Interviewer: The target is a TetR/AcrR family transcriptional regulator from Actinomycetes: MTAETDPPARRGRGRPRDAGADRAILEAALELFVERGVEGASMEQIAKRAGVGKLTVYRRWSSKEELLSQAIESARENLPDAPPEDFDAVPLADLVRESIPAQVDMMADPKFAGMIAQIFGSRVSHPLLMQTYWEHYVEPRRRAVHALLRRAQAEGQLDPDADLDVVIDMMVGALMYRMLQPSTPDRDEIRRYLEEVYRRSGLLPNG

The starting design is a 71-residue minibinder: SRRERRRRRYLRRFDFFLRRFHHDNRHDGRHFSDGDRRRFRLVFIFVRLLFGLFFDIFVDFWFFDLERDRR

A model of the two together, with the target as the first chain:
């Protein structure tokens, strides 16, 4: 790179070499956080996994918590362009029923329970990580689910008096709590559990 | 561009989801129709809305790698 005078605003915009290294570090941090939790992911291990020197990491992030919070934030991608009215094409019960195989696969994998435990276990000791996860991943998705359920409710597919925040909490909370319990269910147990949760929350018919 | 890279990642995740889970919801060996693809796209988005980061990690780093190693 030849030495030349660039405007400060232009130099502050777009630093491709720095952006590439930052991306590698953030991806490594997220991987290690998922594998080992906050306590098991050191700045040195993150640097090694990312293929950079440890000074490169320390220059950019003052703490492991700051790095991990930004890694969580940067892993976000925009939600797909699927406005709530697109879901009118599929009855809600069919949408829920057809999603169950993927949910079973995730819940049967012990890494899923580990990921839940790592994020929610951080609420007290590392509140910034939990706040970042909630603000960047949970809130937007919760809003989107709420919108599609509200349309289904207006079309008579859910109890018109149902509290949709409670319905969402029943969908997600029961799954999370089951995965945090010490016993590991087999796939048939998981499927039956999910079906019963969805029947009780009004998302599947009782028949 | 950044928009194009995000779309390519989305499409790869969706294609993986289709190959893994369409079989479990539909007939074995059946040809995948355009109508089936559109319907399953909504199922895919619904799962992503429920599980967020956990689903993305599961597909990209853990589940996809495990499936390749096992089969």
């Amino acid at each position: 790179m030849t030495a030349e005078t660039d405007p400060p605003a232009r130099r502050g915009r777009g630093r491709p070499r720095d952006a590439g290294a930052d991306r590698a570090i953030l991806e490594a941090a997220l991987e290690l956080f998922v594998e080992r939790g906050v306590e098991g992911a050191s700045m040195e291990q993150i640097a090694k996994r990312a293929g950079v020197g440890k000074l490169t990491v320390y220059r950019r992030w003052s703490s492991k918590e700051e790095l991990l919070s930004q890694a969580i934030e940067s892993a976000r991608e925009n939600l797909p362009d699927a406005p709530p009215e697109d879901f009118d094409a599929v009855p809600l019960a069919d949408l829920v029923r057809e999603s169950i195989p993927a949910q079973v696969d995730m819940m049967a994998d012990p890494k899923f329970a580990g990921m839940i435990a790592q994020i929610f276990g951080s609420r007290v000791s590392h509140p910034l990580l939990m706040q970042t996860y909630w603000e960047h991943y949970v809130e937007p998705r919760r809003r989107a689910v709420h919108a599609l359920l509200r349309r289904a409710q207006a079309e008579g597919q859910l109890d018109p008096d149902a509290d949709l925040d409670v319905v969402i909490d029943m969908m997600v909370g029961a799954l999370m709590y089951r995965m945090l319990q010490p016993s590991t269910p087999d796939r048939d147990e998981i499927r039956r559990y999910l079906e019963e949760v969805y029947r009780r929350s009004g998302l599947l018919p009782n028949g | 561009s950044r928009r194009e890279r995000r779309r390519r990642r989305y499409l790869r995740r969706f294609d993986f989801f289709l190959r893994r889970f369409h079989h479990d919801n539909r007939h074995d060996g059946r040809h995948f129709s355009d109508g089936d693809r559109r319907r399953f796209r909504l199922v895919f988005i619904f799962v992503r809305l429920l599980f967020g980061l956990f689903f993305d990690i599961f597909v990209d780093f853990w589940f996809f790698d495990l499936e390749r190693d096992r089969r």

What is the site like?

Designer: It is largely helical and hydrophobic, with charged edges. Binder helix 2 lies along target L95, M106, V145 and L175, flanked by helices 1 and 3. Every structure and outcome here is a model's prediction, plausible but untested by experiment.

Interviewer: Do binder substitutions F54->A, D56->G and F58->A make a stronger or weaker candidate?

Designer: Stronger, the model suggests, and it becomes the incumbent. The pose shifts. F54 touched target F112, M115 and I116; A54 sits against V172 and L175, while A58 moves onto F112 and M115. Loop residue G56 grazes target Y133 and Y137. Less bulk may let the helices reseat, though no single substitution can claim the credit.

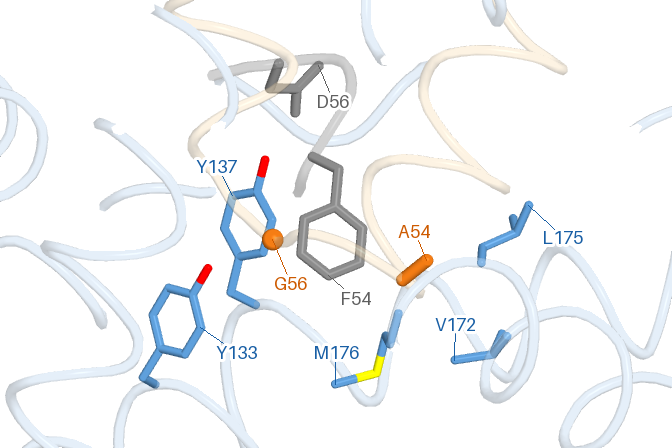
F54->A and D56->G near target Y137, V172 and L175, with the old binder overlaid on the new pose, old side chains gray, new ones orange and target residues blue. These views use one predicted model apiece and draw its polar contacts as dashes; the text goes by what most predictions agree on, which may be fewer bonds.

Interviewer: Do L49->F and D65->E improve or spoil binding?

Designer: They are predicted to spoil it badly. In helix 2, F49 leaves target R141 and spreads along the P80 to P84 loop. E65 gives up target M115 and lies near E35, where like charges may repel.

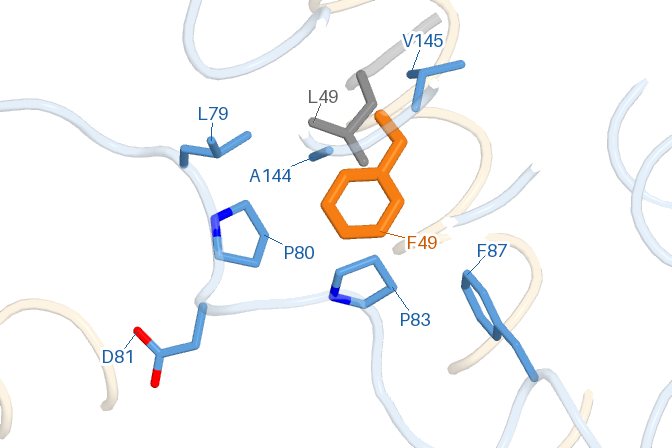
L49->F beside target P80, P83, F87 and A144.

Interviewer: Are L42->F, F46->Y and I57->L an improvement on the incumbent?

Designer: No, a predicted step backward. F42 adds target P84, and L57 swaps target L30 for F33. Y46 loses target L148, perhaps because its hydroxyl suits that greasy pocket poorly.

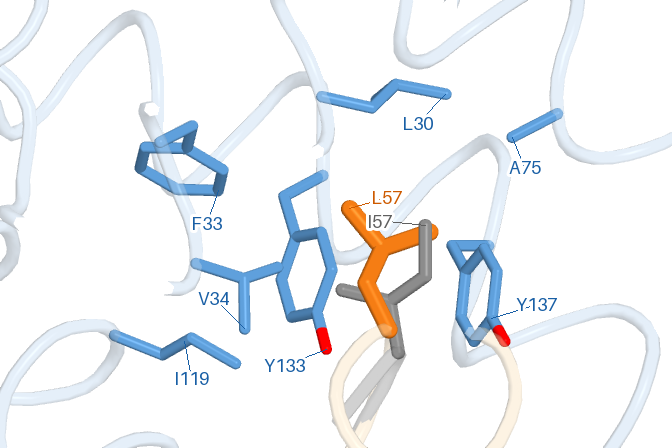
I57->L among target L30, F33, Y133 and Y137.

Interviewer: How does the candidate with V47->F and F51->M compare?

Designer: It outperforms the incumbent in the model and replaces it. V47 touched target S99, whereas F47 reaches A102, Q103 and M106. M51 keeps target Q103 and M106, and binder F55 takes over M107. Relocating the ring along helix 2 plausibly fills this surface better.

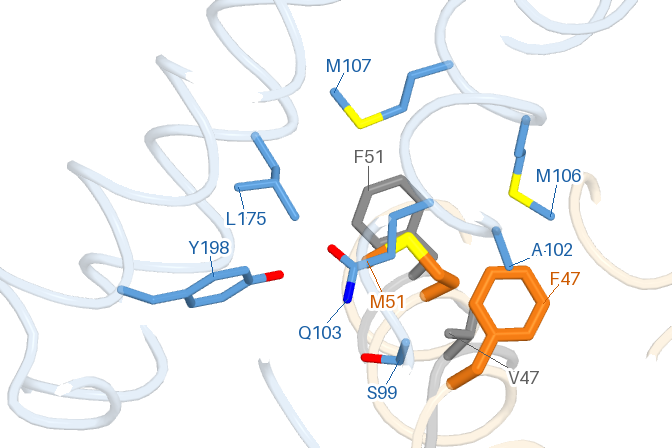
V47->F and F51->M beside target A102, Q103 and M106.

Interviewer: How do L42->E and R70->K alter recognition?

Designer: Predicted recognition is essentially unchanged, so the incumbent stays. E42 keeps target F87 and V90 and gains backbone hydrogen bonds there, perhaps offset by repulsion from target D88. K70 drops a faint contact with target K111.

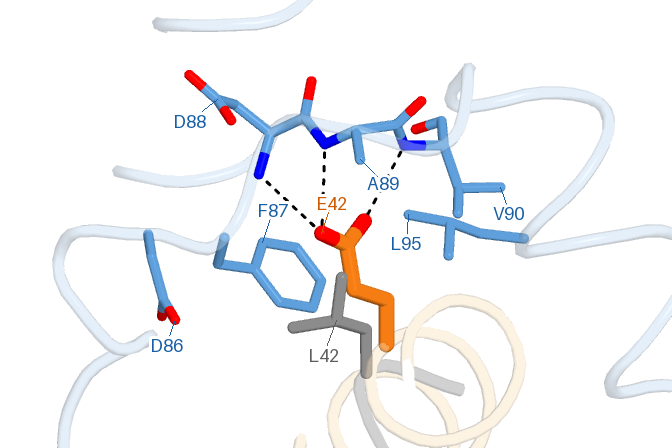
L42->E near target F87, D88, A89 and V90.

Interviewer: Do R2->D, W62->F and D69->R give a stronger or weaker candidate?

Designer: Neither; it seems equivalent and is set aside. D2 and R69 form salt bridges with target R23 and D109. In helix 3, F62 keeps target M106 and F112 but cannot donate tryptophan's hydrogen bond to D109. Gains and losses may cancel.

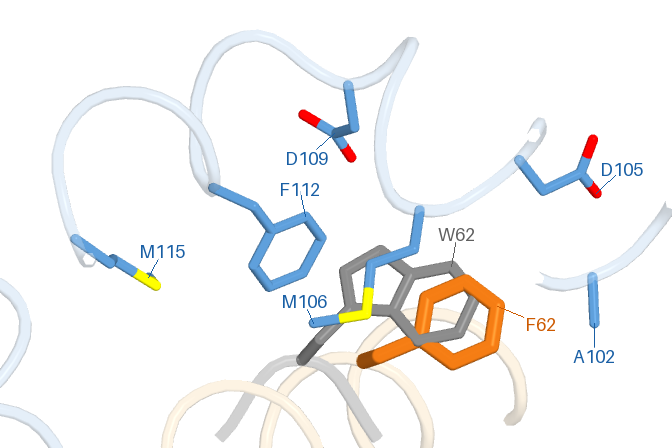
W62->F beside target M106, D109 and F112.

Interviewer: Do A58->F, F61->P and W62->Y help or harm binding?

Designer: They harm it, by prediction. F58 adds target V34 and I119, but P61 loses target L30 and V34, and Y62 has no lasting partner. Proline lacks a backbone hydrogen-bond donor and may distort helix 3.

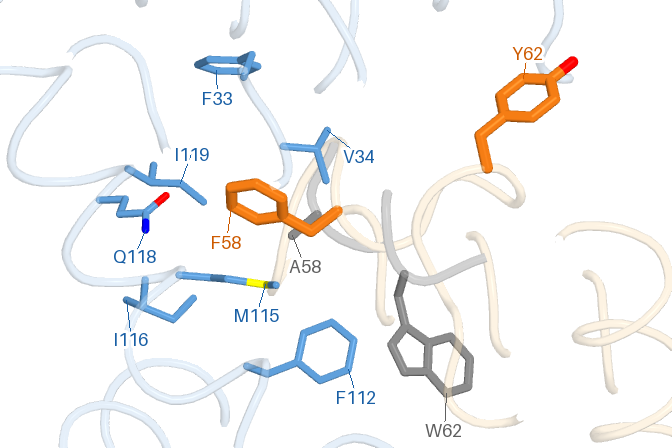
A58->F and W62->Y near target V34, F112 and M115.

Interviewer: Do R20->Q, L49->T and D60->S improve on the incumbent?

Designer: No, the model sees a setback. The neutral Q20 and S60 lose salt bridges to target D105 and R141, and the shorter T49 no longer reaches target L79 or R141. Any of these losses could matter.

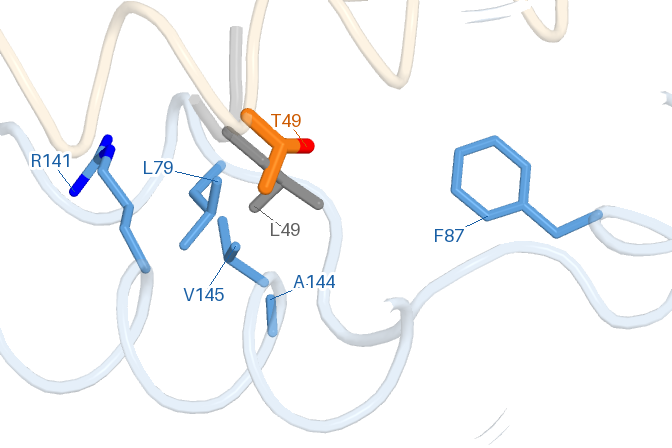
L49->T near target L79, R141, A144 and V145.

Interviewer: How do R9->K and I57->V compare in affinity?

Designer: Predicted affinity closely matches the incumbent, which stays. Both substitutions are conservative. V57 retains target Y133 and Y137, while K9 trades a hydrogen bond with target N78 for one with the S74 backbone.

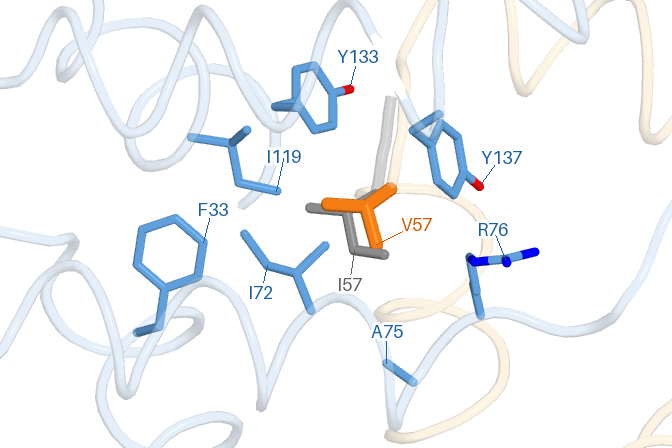
I57->V beside target I72, Y133 and Y137.

Interviewer: What do F46->E, F47->L and A54->S do to recognition?

Designer: It worsens sharply in the model, which cannot place the binder reliably, so the new contacts are unknown. F46 lay among target L92, L95, V96 and L148, where burying a charge should be costly. L47 also removes a ring, and S54 adds polarity at a hydrophobic position.

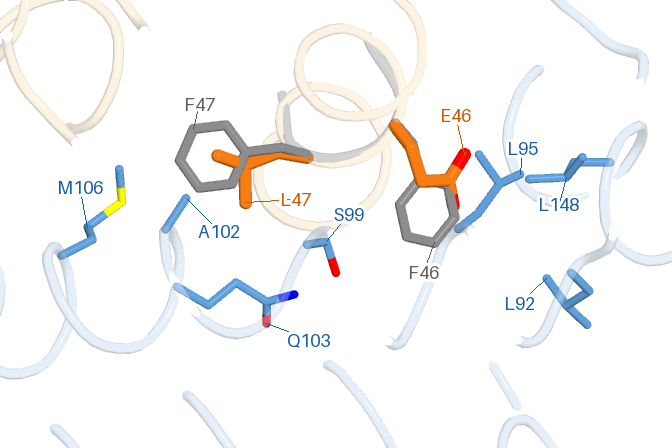
F46->E and F47->L with target L95, A102, Q103 and L148.

Interviewer: Is the candidate with R5->E and L49->M stronger or weaker?

Designer: About equal, it seems, and it is not kept. E5 removes a positive charge near target R23 but finds no partner. The flexible, nonpolar M49 keeps target A144 and exchanges L79 and R141 for P83, F87 and V145.

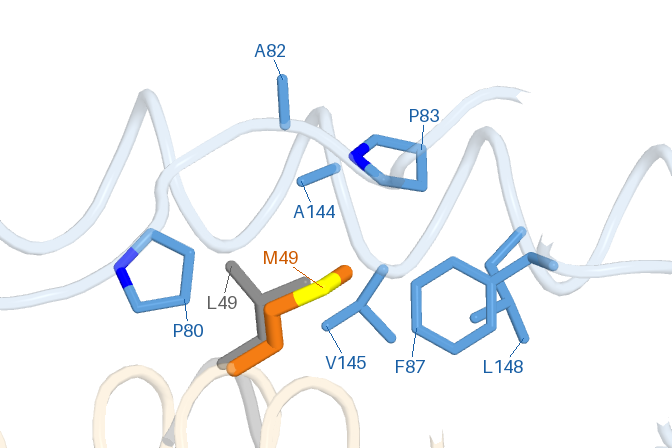
L49->M among target P83, F87, A144 and V145.

Interviewer: Do R41->K, F55->K and A58->L improve or spoil binding?

Designer: They are expected to spoil it. K41 loses the salt bridge to target D86. F55 nestled among target M107, F112, I116, L175 and M179, whereas K55 touches only M106, probably because charge suits that pocket poorly. L58's added contacts do not compensate.

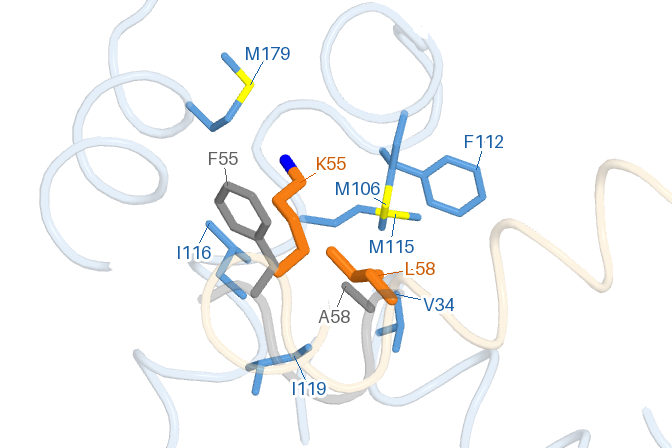
F55->K and A58->L near target M106, M115, I116 and M179.

Interviewer: Are L42->Q, F46->L and R48->Y an improvement?

Designer: No, roughly equal by prediction, so the incumbent stands. L46 keeps target L95 and V96 but loses L92 and L148. Q42 and Y48 gain hydrogen bonds to the target backbone at D86 and N78, possibly making up the difference.

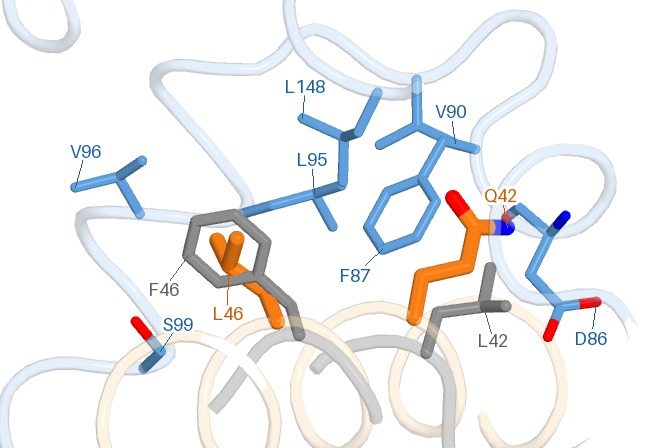
L42->Q and F46->L near target D86, F87, L95 and V96.

Interviewer: How do R5->Y, F16->A and F64->D compare with the incumbent?

Designer: The candidate outperforms it in the model and takes its place. Y5 removes the like charge near target R23 and brushes E27. Position 16 has no lasting partner before or after, and D64 loses target E31. Binder I57 gains target F33 and V34, but the contacts do not clearly explain the result.

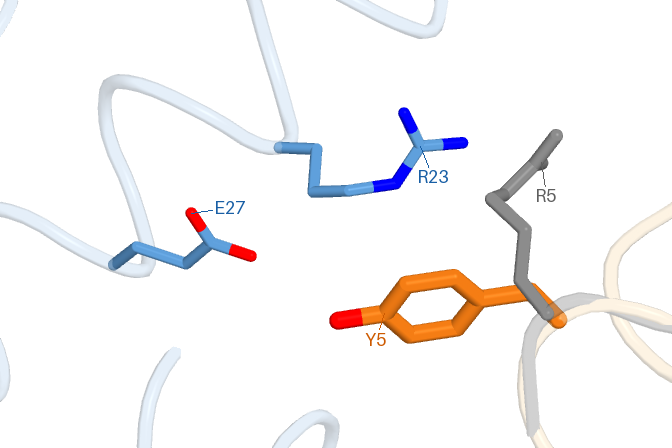
R5->Y near target R23 and E27.

Interviewer: How do R39->L, F47->D and F63->D alter recognition?

Designer: Predicted recognition worsens greatly. L39 forfeits salt bridges to target D94 and E98. D47 hydrogen-bonds to target Q103 but leaves A102, and D63 lies near target E77. Removing a positive charge and adding negative ones probably suits this acidic neighborhood badly.

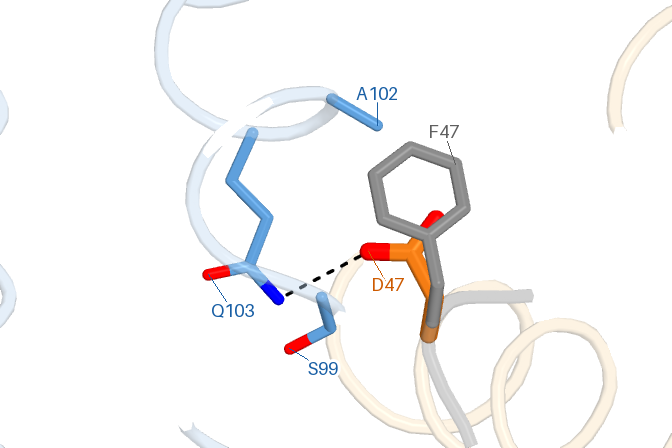
F47->D beside target S99, A102 and Q103.

Interviewer: Do R2->D, R6->N and W62->F make a stronger or weaker candidate?

Designer: Neither, it seems; the incumbent remains. D2 again pairs with target R23, and N6 only skims target E77 and N78. F62 preserves the packing but loses a hydrogen bond, now to target D105, suggesting that the ring matters more than the bond.

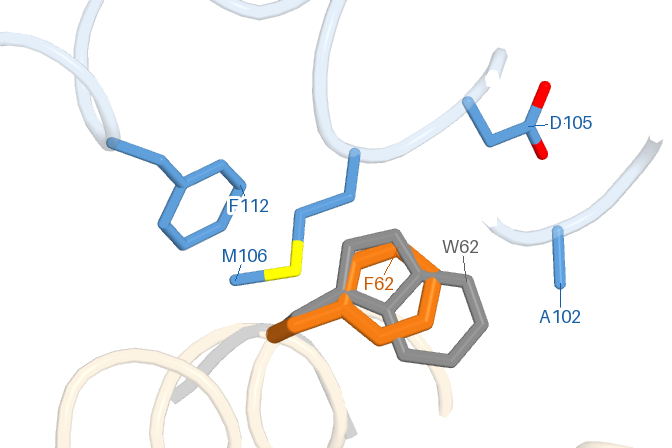
W62->F beside target D105, M106 and F112.

Interviewer: Do F21->V, F55->L and F61->L help or harm binding?

Designer: They are predicted to harm it severely. In helix 1, V21 loses target P101, A102 and D105. L55 loses target M107, L175, M176 and M179, and L61 loses target L30. All remain hydrophobic, so lost size and shape are the likely cause.

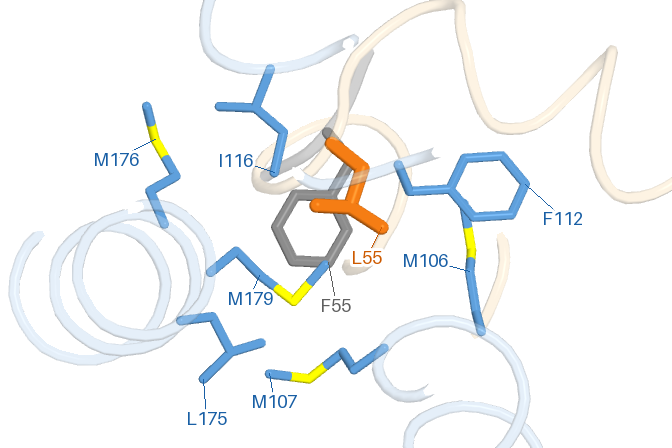
F55->L among target M106, I116, L175 and M179.

Interviewer: Are F21->W and V59->A an improvement?

Designer: No, a step backward in the model. W21 keeps its target partners and adds a hydrogen bond to D105, while A59 still touches target M106. Binder I57 loses target F33 and V34, but the local contacts offer no clear explanation.

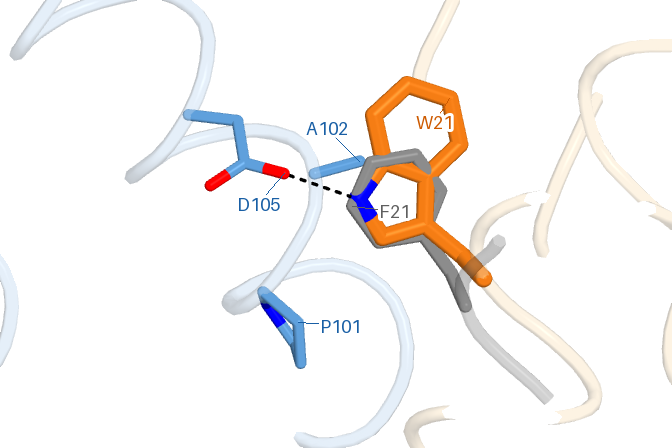
F21->W beside target P101, A102 and D105.

Interviewer: Which design is best overall?

Designer: The one carrying F54->A, D56->G, F58->A, V47->F, F51->M, R5->Y, F16->A and F64->D. It is predicted to be far better than the start, with a confidently modelled interface.

Its sequence is: SRREYRRRRYLRRFDAFLRRFHHDNRHDGRHFSDGDRRRFRLVFIFFRLLMGLAFGIAVDFWFDDLERDRR

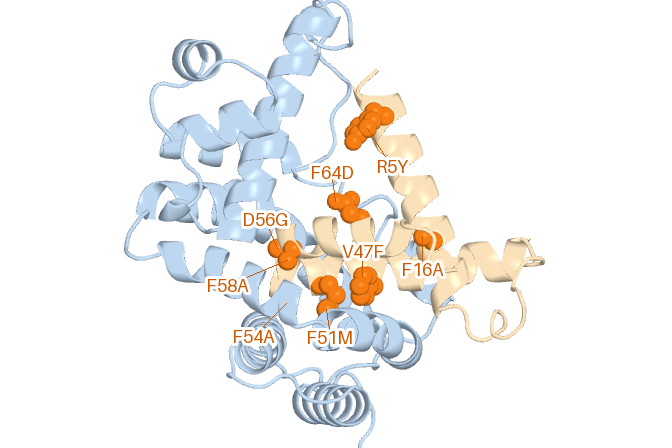
The final complex, with the target pale blue, the binder pale orange and side chains that differ from the start as orange spheres.

Interviewer: What does this target want from a binder?

Designer: The predictions favor a hydrophobic helix 2, with F46 against target L95, V96 and L148, F47 against A102 and Q103, and F55 in the methionine-rich pocket around L175. They favor small residues at binder 54, 56 and 58, flexible methionine at 51, leucine or methionine at 49, and flanking rings at 21, 61 and 62. At the edges, binder R20 pairs with target D105, and binder R39 with target D94 and E98. Binder 42 tolerates polar side chains that hydrogen-bond to the backbone.

Most substitutions come in groups, so individual blame is uncertain. Still, the predictions discourage charge at binder 46, 47 or 55, extra bulk at 49 or 58, proline in helix 3, and shrinking the rings at 21, 55 and 61 together.